# Mutational analysis of a minibinder against a Chlorobium RsbRD N-terminal domain

The target is an RsbT co-antagonist protein RsbRD N-terminal domain-containing protein from Chlorobium, and the sequence used may represent one domain of it. The binding site is largely helical, with exposed hydrophobic side chains among charged ones.

Target sequence: MKSNWQQILGERKSAILEQWLQSALALFPEKMASGTPTGEALLEGMSMVLDNFDGNGESCGEGINSIARIFAVQPLRPSVALSLFPLLGELIMEKAPASADTRALKARIDAITFEAFDRFLENREKIYQLKVEETRSQLHMLLRSTVS

Starting design, an 88-residue minibinder: MERTRRQIVRRLRLAGEEELAERVASASDDEFYGLLSGVVGEAFGLGPPFPEERPDNVELVKKNYDMYALIALLFLDSVILARRRRRR

Predicted structure:
Amino acid sequence: MKSNWQQILGERKSAILEQWLQSALALFPEKMASGTPTGEALLEGMSMVLDNFDGNGESCGEGINSIARIFAVQPLRPSVALSLFPLLGELIMEKAPASADTRALKARIDAITFEAFDRFLENREKIYQLKVEETRSQLHMLLRSTVS
Amino acid sequence: MERTRRQIVRRLRLAGEEELAERVASASDDEFYGLLSGVVGEAFGLGPPFPEERPDNVELVKKNYDMYALIALLFLDSVILARRRRRR
Repeated sequence: MKSNWQQILGERKSAILEQWLQSALALFPEKMASGTPTGEALLEGMSMVLDNFDGNGESCGEGINSIARIFAVQPLRPSVALSLFPLLGELIMEKAPASADTRALKARIDAITFEAFDRFLENREKIYQLKVEETRSQLHMLLRSTVS
Repeated sequence: MERTRRQIVRRLRLAGEEELAERVASASDDEFYGLLSGVVGEAFGLGPPFPEERPDNVELVKKNYDMYALIALLFLDSVILARRRRRR
């Protein structure tokens, strides 16, 4: 049996998703609109997280990775990007009934936040690796043209 | 790959880059991978121009296609604007 947080999110998903998406879009250095490719990718990842909130399945992790990847590409501080997940906890709390298990929510948000940190680091490392490879390729071409 | 190609073409046309959009739409698969490498390199701040043909990069793009596609789509507008500034 899934926890009651999955049921609460099912009832409130659209409102939470919209608020969460707008908060994420506001973190970009330039205002980002929801209709852009970035906004649509965020929405898809966020929907996966909410739809699989109580699950330990790969679908929640895929949603977390999608969000983390988008912010890892952006020139944002890790603390700014990761703040989205504690914020999700606050948005859920605002929609929750008074009897809701707030300790369970906090524990789940912490788990999601730590997973997001891992995914953020992995994506940033891959991005830096690709940057190094692109730089090396460009230098290789320049050396070839000057030596020959 | 067709989905990303269509997204890039659409974005280029919205930005008024019709000639580049047509080049992307008609590009061979290897040429498209090279175009992605070029956009991503510029997003990384690597200087232009670089050769249209980057054989070493085609395999790198293929191995990392999802990341290249994401970076290209996210930074395409800034790359277009940077290229326009250099043409002035």

The binder's third and fourth helices and the loop between them meet the target's C-terminal helix around L130 and E134. The fourth helix continues across target R69, V73 and T38.

All structures and effects on binding here are a prediction model's estimates, not measurements. Each candidate is compared with its parent, the best design so far. Mutations are always in the binder, and target residues are identified as such.

## 1. F44M/D56E/L60Q

In the starting design, F44 of helix 3 lies against target I127, L130, K131 and E134. In helix 4, D56 grazes target S137 and H140, while L60 meets target L130 and E133. Predicted binding is reduced, and the candidate has no reliable placement. Losing an aromatic ring and making a leucine polar may both weaken the cover over target L130.

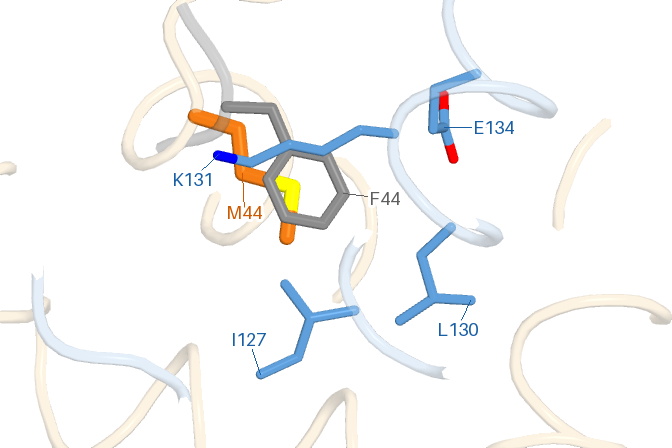
F44M beside target I127, L130, K131 and E134, with the old side chain gray, the new one orange and target residues blue. Throughout, dashed lines are the polar contacts of just the one model drawn; the text goes by what most predictions agree on, which may be fewer bonds.

## 2. N57L/N64Y/L74H

All three positions lie in helix 4. N57 hydrogen-bonds to target E134 and S137, N64 bonds to target K126 and touches target L130, and L74 rests on target T38 and V73. By the model, this candidate is much less likely to bind, and its position is uncertain. Leucine cannot make the amide's hydrogen bonds, tyrosine is much larger than asparagine, and histidine brings polarity to a nonpolar contact; any could contribute.

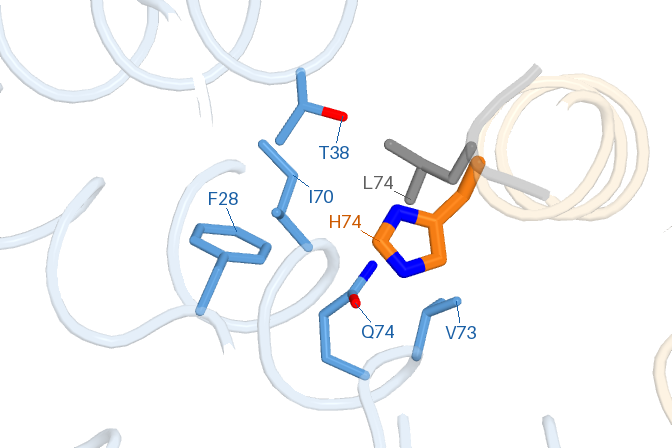
L74H near target T38, I70 and V73, with the variant laid onto the parent's pose.

## 3. R54T/Y68W/L70W

Loop residue R54 forms a salt bridge with target E134. Y68 hydrogen-bonds to the same glutamate and covers target L130, while L70 leans on target R69. The mutations reduce predicted binding, leaving no dependable pose. Removing both a positive charge and a hydroxyl plausibly leaves target E134 short of partners.

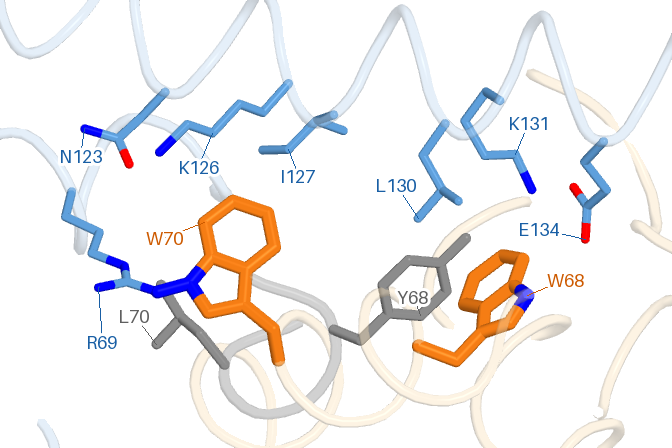
Y68W and L70W with target residues including R69, L130 and E134.

## 4. A15L/G41D/N57F

Neither A15 in helix 1 nor G41 in helix 3 keeps a contact with the target, whereas N57 bonds to target E134 and S137. Predicted binding falls sharply, and the model cannot settle on a complex. Phenylalanine gives up those bonds, and an aspartate between binder S37 and F44, which both reach target E134, may repel that glutamate.

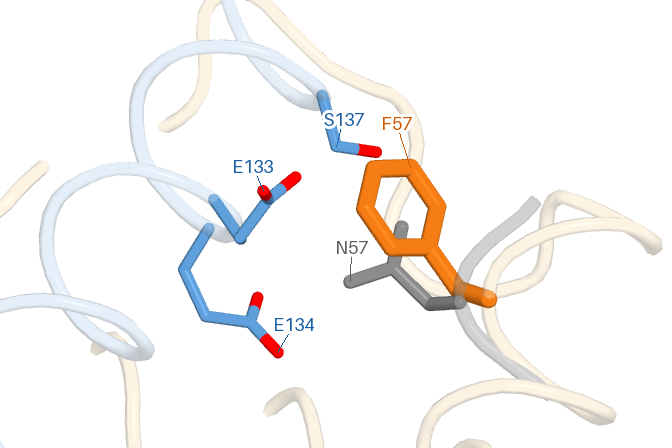
N57F near target E133, E134 and S137, with the variant superposed on the parent's pose.

## 5. F50Q/N57Q

F50, in the loop, only brushes target Q138, and N57 supplies its hydrogen bonds to target E134 and S137. The model rates this candidate less likely to bind and gives no trustworthy pose. Glutamine keeps the amide at 57 but may overreach; alternatively, the loop may depend on the ring at 50.

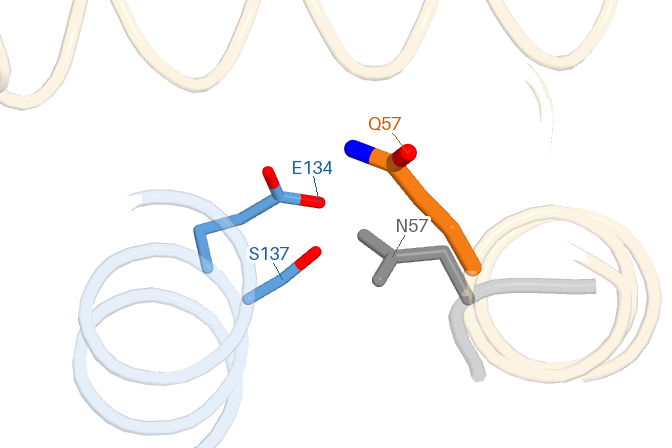
N57Q beside target E134 and S137.

## 6. S37L/L46N

S37 in helix 3 hydrogen-bonds to target E134, and loop residue L46 sits against target E134 and T135. Predicted binding is reduced, with the binder's placement unresolved. The pair swaps polar and nonpolar character, probably sacrificing both a hydrogen bond and a hydrophobic contact.

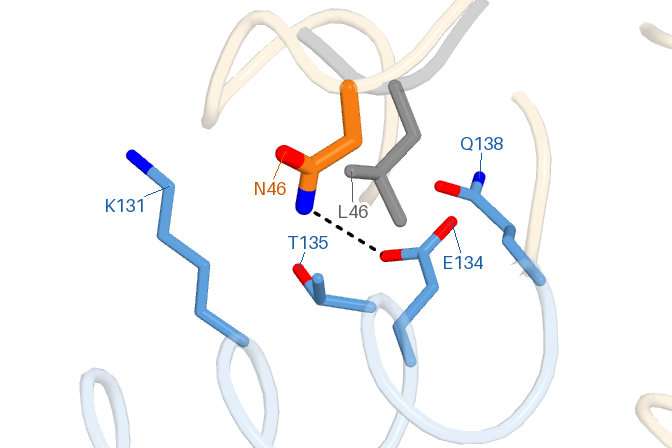
L46N among target K131, E134, T135 and Q138.

## 7. R11W/N64D

R11 in helix 1 touches target P37, while N64 contacts target K126 and L130. The candidate is less likely to bind, by the model, and lacks a credible pose. Aspartate could in principle pair with the lysine, but a charge beside target L130 may be costly, as may the bulk of tryptophan at 11.

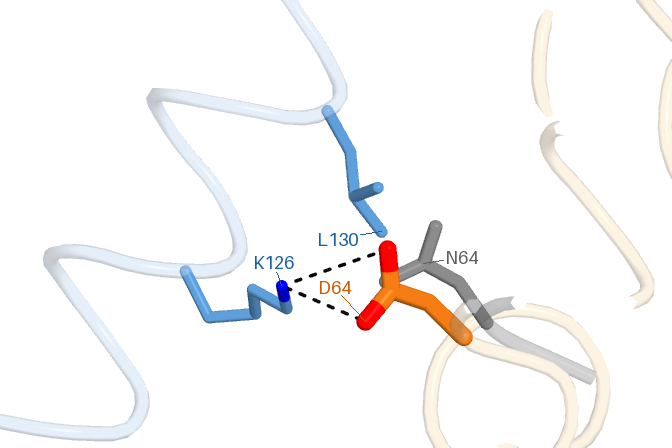
N64D beside target K126 and L130.

## 8. R11K/P51V/L60A

R11 meets target P37, P51 in the loop meets target M141, and L60 lies over target L130 and E133. Predicted binding declines, and no arrangement of the chains is well supported. Alanine offers much less hydrophobic surface than leucine, and replacing proline may loosen the loop.

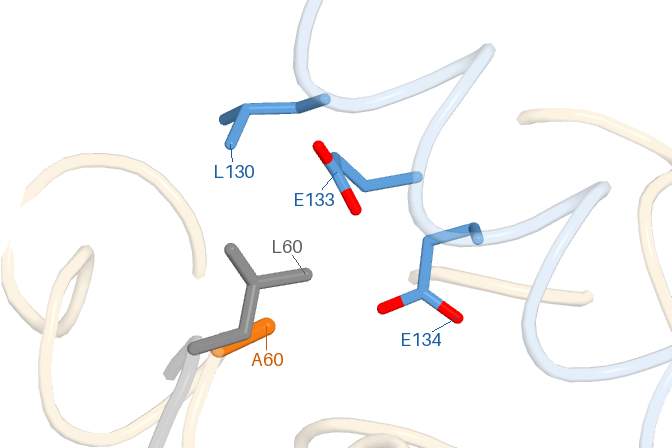
L60A near target L130, E133 and E134, with the variant placed on the parent's pose.

## 9. F44Y/I71V

F44 covers the patch around target I127 and L130, and I71 in helix 4 touches target V73. These conservative mutations reduce predicted binding and leave the pose in doubt. The added hydroxyl may lack a partner, or the shorter valine may fall short of the target.

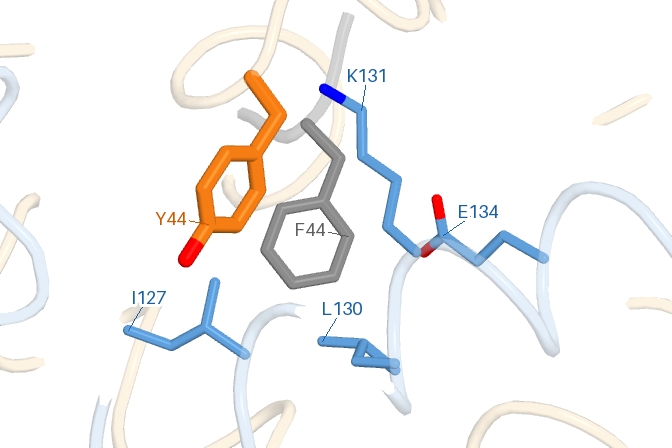
F44Y against target I127, L130, K131 and E134.

## 10. F44L/N57F/M67Y

F44 and M67, from helices 3 and 4, both contact target I127 and L130, while N57 bonds to target E134 and S137. Binding is predicted to be less likely, and the complex is poorly defined. A smaller residue at 44 and a more rigid one at 67 may fit their shared patch badly, and N57F again removes an amide.

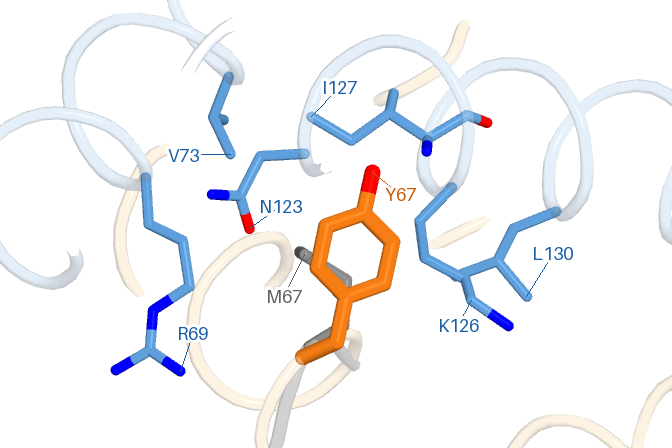
M67Y near target R69, I127 and L130, with the variant overlaid on the parent's pose.

## 11. F44R/L74W/F75H

F44 lies on the target's C-terminal helix. L74 and F75 both touch target V73, with L74 also reaching target T38. Predicted binding is reduced, without a convincing placement. Arginine would bring a positive charge near target K131, while the other mutations alter the size and polarity of the cover over target V73.

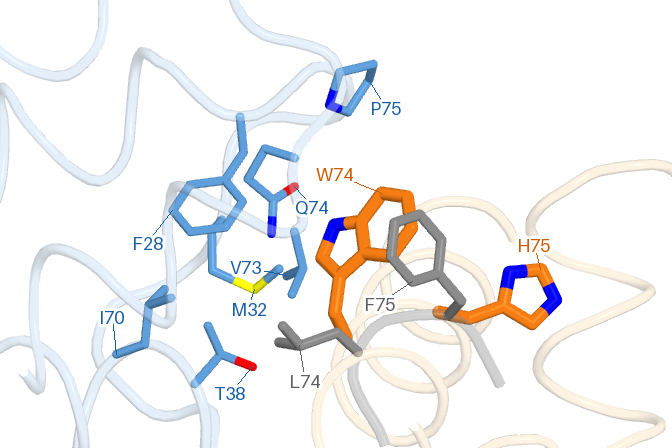
L74W and F75H with target residues including T38, I70 and V73.

## 12. G41R/L81M

Neither G41 in helix 3 nor L81 near the end of helix 4 has a persistent target contact. Predicted binding improves greatly, and this candidate becomes the parent.

R41 lies along target E134, forming a salt bridge and a hydrogen bond to its backbone. M81 reaches target M32 and A33. Binder D77 also gains contact with target M32 and hydrogen bonds to the side chain and backbone of target T38. In exchange, L46 leaves target T135, N57 loses its bond to target S137, and F75 leaves target V73. The gain plausibly comes from securing two separate parts of the site, although neither mutation is tested alone.

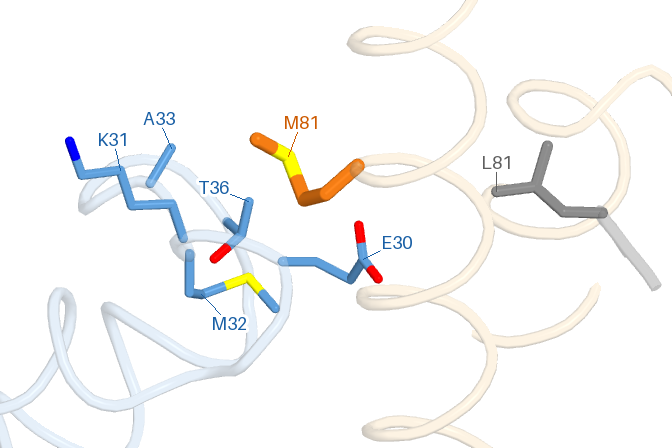
L81M beside target E30, K31, M32, A33 and T36, with the old binder laid onto the new pose.

## 13. R11K/D56I

In the new parent, R11 touches target P37 and D56 hydrogen-bonds to target S137. The model finds this candidate far less likely to bind. K11 scarcely reaches the proline, and I56 only skims target S137 and M141. N57 also loses its bond to target E134, and binder D77 and R85 lose packing against target T38 and E30, respectively. Isoleucine cannot replace the aspartate's hydrogen bond, which may unsettle the start of helix 4.

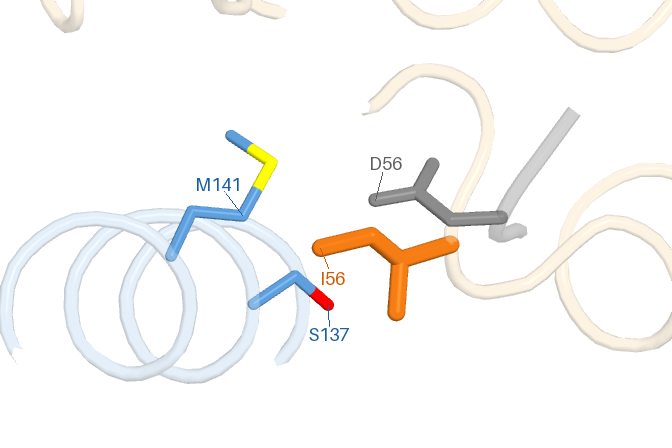
D56I beside target S137 and M141.

## 14. F44Y/Y68F/S78H

F44 and Y68 both lie against target L130 and E134, with Y68 hydrogen-bonding to the latter. S78 in helix 4 lightly touches target E30, M32 and Q74. Predicted binding is greatly reduced, and no reliable pose emerges. A hydroxyl added at 44 presumably cannot replace the one removed at 68, and histidine may crowd the target loop.

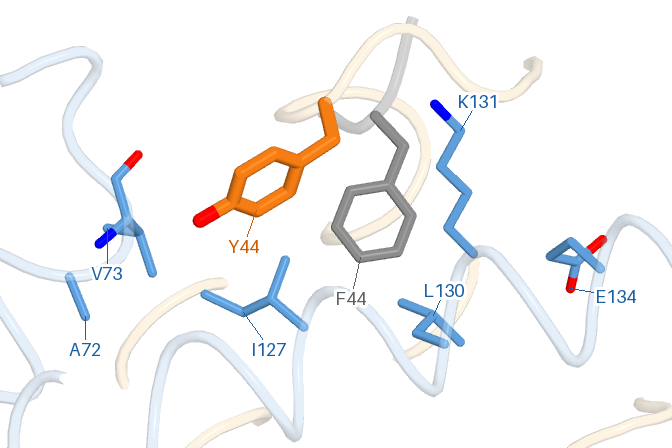
F44Y with target residues including I127, L130, K131 and E134.

## 15. S37H/D77Y

S37 bonds to target E134, while D77 in helix 4 touches target M32 and hydrogen-bonds to target T38. Predicted binding drops steeply. H37 keeps the bond to the glutamate, and Y77 stays on target M32 but bonds to the backbone of target K31 instead of T38. Binder R11, R41 and F44 each lose some packing, while M67 and L70 gain some. Losing the aspartate's bonds is a likely cause, though histidine may also crowd R41.

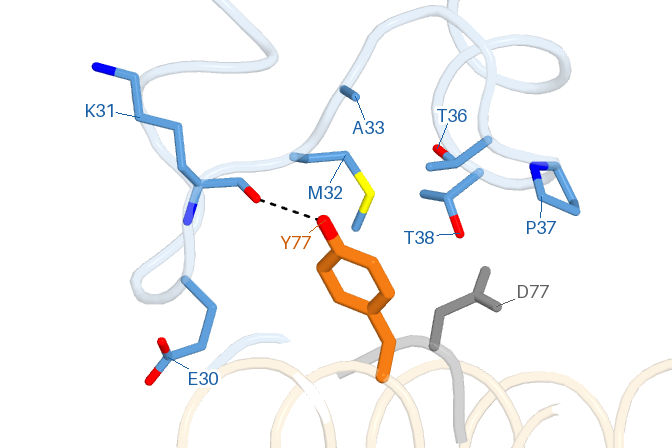
D77Y beside target residues including K31, M32 and T38.

## 16. V39I/F44W/F50L

V39 in helix 3 has no lasting target contact, F44 covers target I127, L130, K131 and E134, and F50 now touches target M141. By the model, binding becomes much less likely. W44 keeps the phenylalanine's partners, but neither I39 nor L50 engages the target. D77 loses target M32 and its bonds to target T38, despite new contacts from D66 and F75. The mutations may shift helix 4, but the contacts do not show which is responsible.

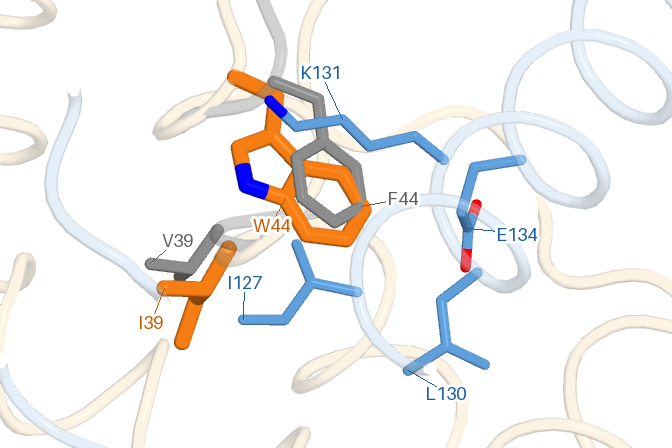
F44W and V39I with target I127, L130, K131 and E134.

## 17. D56G/L60V

D56 hydrogen-bonds to target S137, and L60 rests on target L130 and E133. Predicted binding is strongly reduced. G56 makes no stable contact, and V60 retains only target E133. F75 regains target V73, but N57 and N64 lose their bonds to target E134 and K126, and D77 leaves target M32. Both replacements are smaller and less favorable in a helix, so they may loosen helix 4.

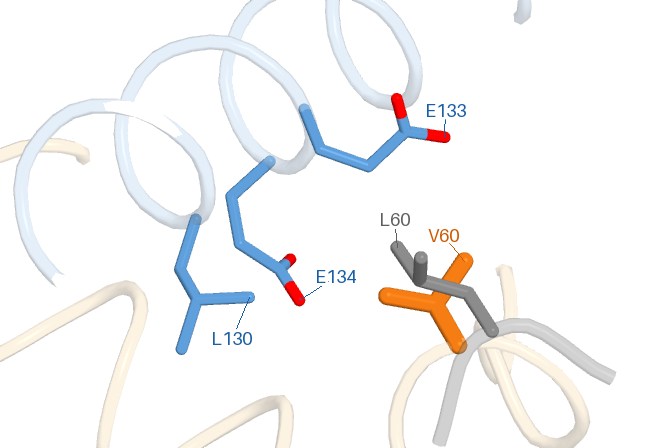
L60V beside target L130, E133 and E134.

## 18. R11Q/F44W/E53I

R11 touches target P37, F44 covers the patch around target L130, and loop residue E53 has no regular target contact. This candidate is more likely to bind, by the model, and becomes the parent.

Q11 stays on the proline, W44 meets target L130, K131 and E134 but not I127, and I53 remains off the target. D77 and R85 lose packing against target T38 and E30, respectively, although D77 keeps its hydrogen bonds. These contacts do not explain the gain. F44W also appears in candidate 16, so tryptophan is compatible with improvement but cannot be credited with it.

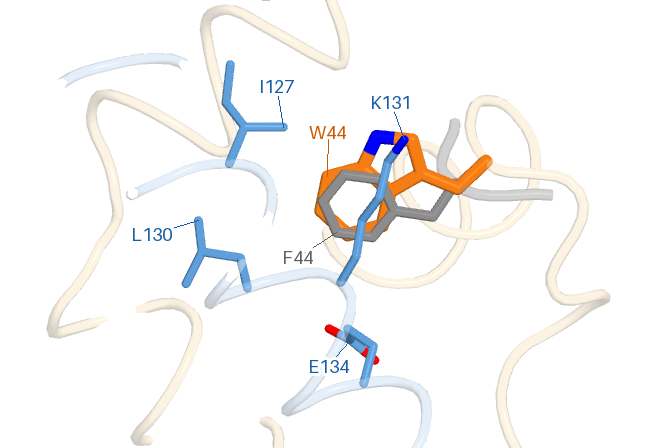
F44W against target I127, L130, K131 and E134.

## 19. F50V/Y68V/D77F

F50 has no consistent target contact in this parent. Y68 covers target L130 and bonds to target E134, while D77 touches target M32, T36 and P37 and bonds to target T38. Predicted binding is greatly reduced, and the binder cannot be placed with confidence. Removing hydrogen-bonding groups from two separate regions of the interface is a plausible cause.

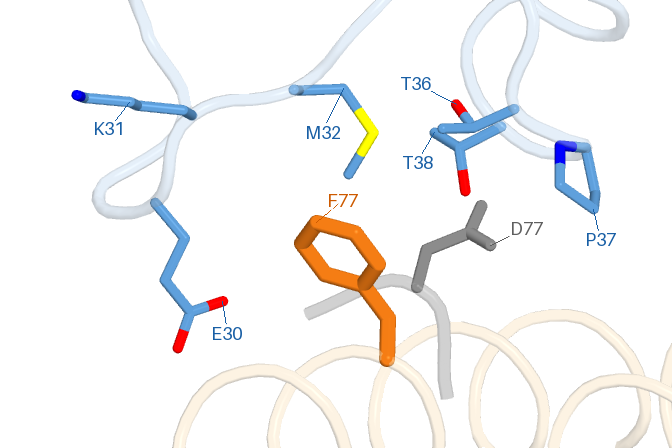
D77F beside target residues including M32, T36, P37 and T38.

## What the predictions favor

The best design is candidate 18, carrying R11Q/G41R/F44W/E53I/L81M. By the model, it is far more likely to bind than the starting design, and its interface is confidently placed.

Final sequence: MERTRRQIVRQLRLAGEEELAERVASASDDEFYGLLSGVVREAWGLGPPFPEIRPDNVELVKKNYDMYALIALLFLDSVIMARRRRRR

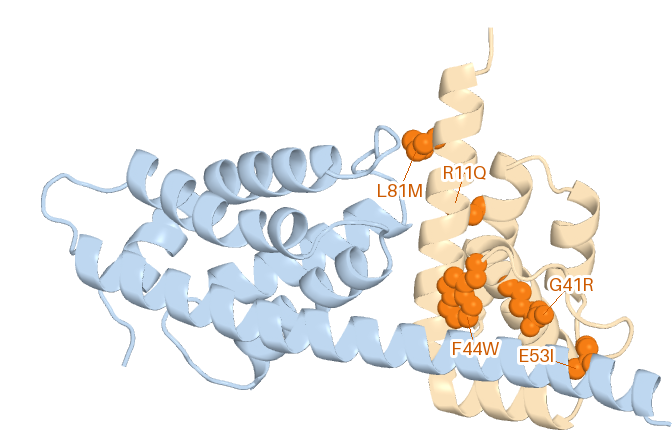
The final complex, with the target pale blue, the binder pale orange and side chains that differ from the start as orange spheres.

On the target's C-terminal helix, the predictions favor surrounding E134 with a positive charge and hydrogen-bond donors, supplied by binder R41, S37 and Y68. The neighboring surface, target I127, L130 and the aliphatic part of K131, suits nonpolar cover from phenylalanine or tryptophan at binder position 44, together with M67 and Y68. Binder L46 and L60 flank this patch.

Further along binder helix 4, the predictions favor aliphatic residues at 70, 71, 73 and 74 against target R69, I70, V73, P37 and T38. They also favor an aspartate at 77 bonding to target T38 and a methionine at 81 against target M32, with binder R85 pairing with target E30.

Every candidate combines mutations, so warnings about individual positions remain inferences. The predictions argue against an acid at binder position 41, aromatics at 77, and smaller or polar residues at 60. They likewise disfavor replacing D56, N57 or Y68, or putting methionine, leucine, tyrosine or arginine at 44.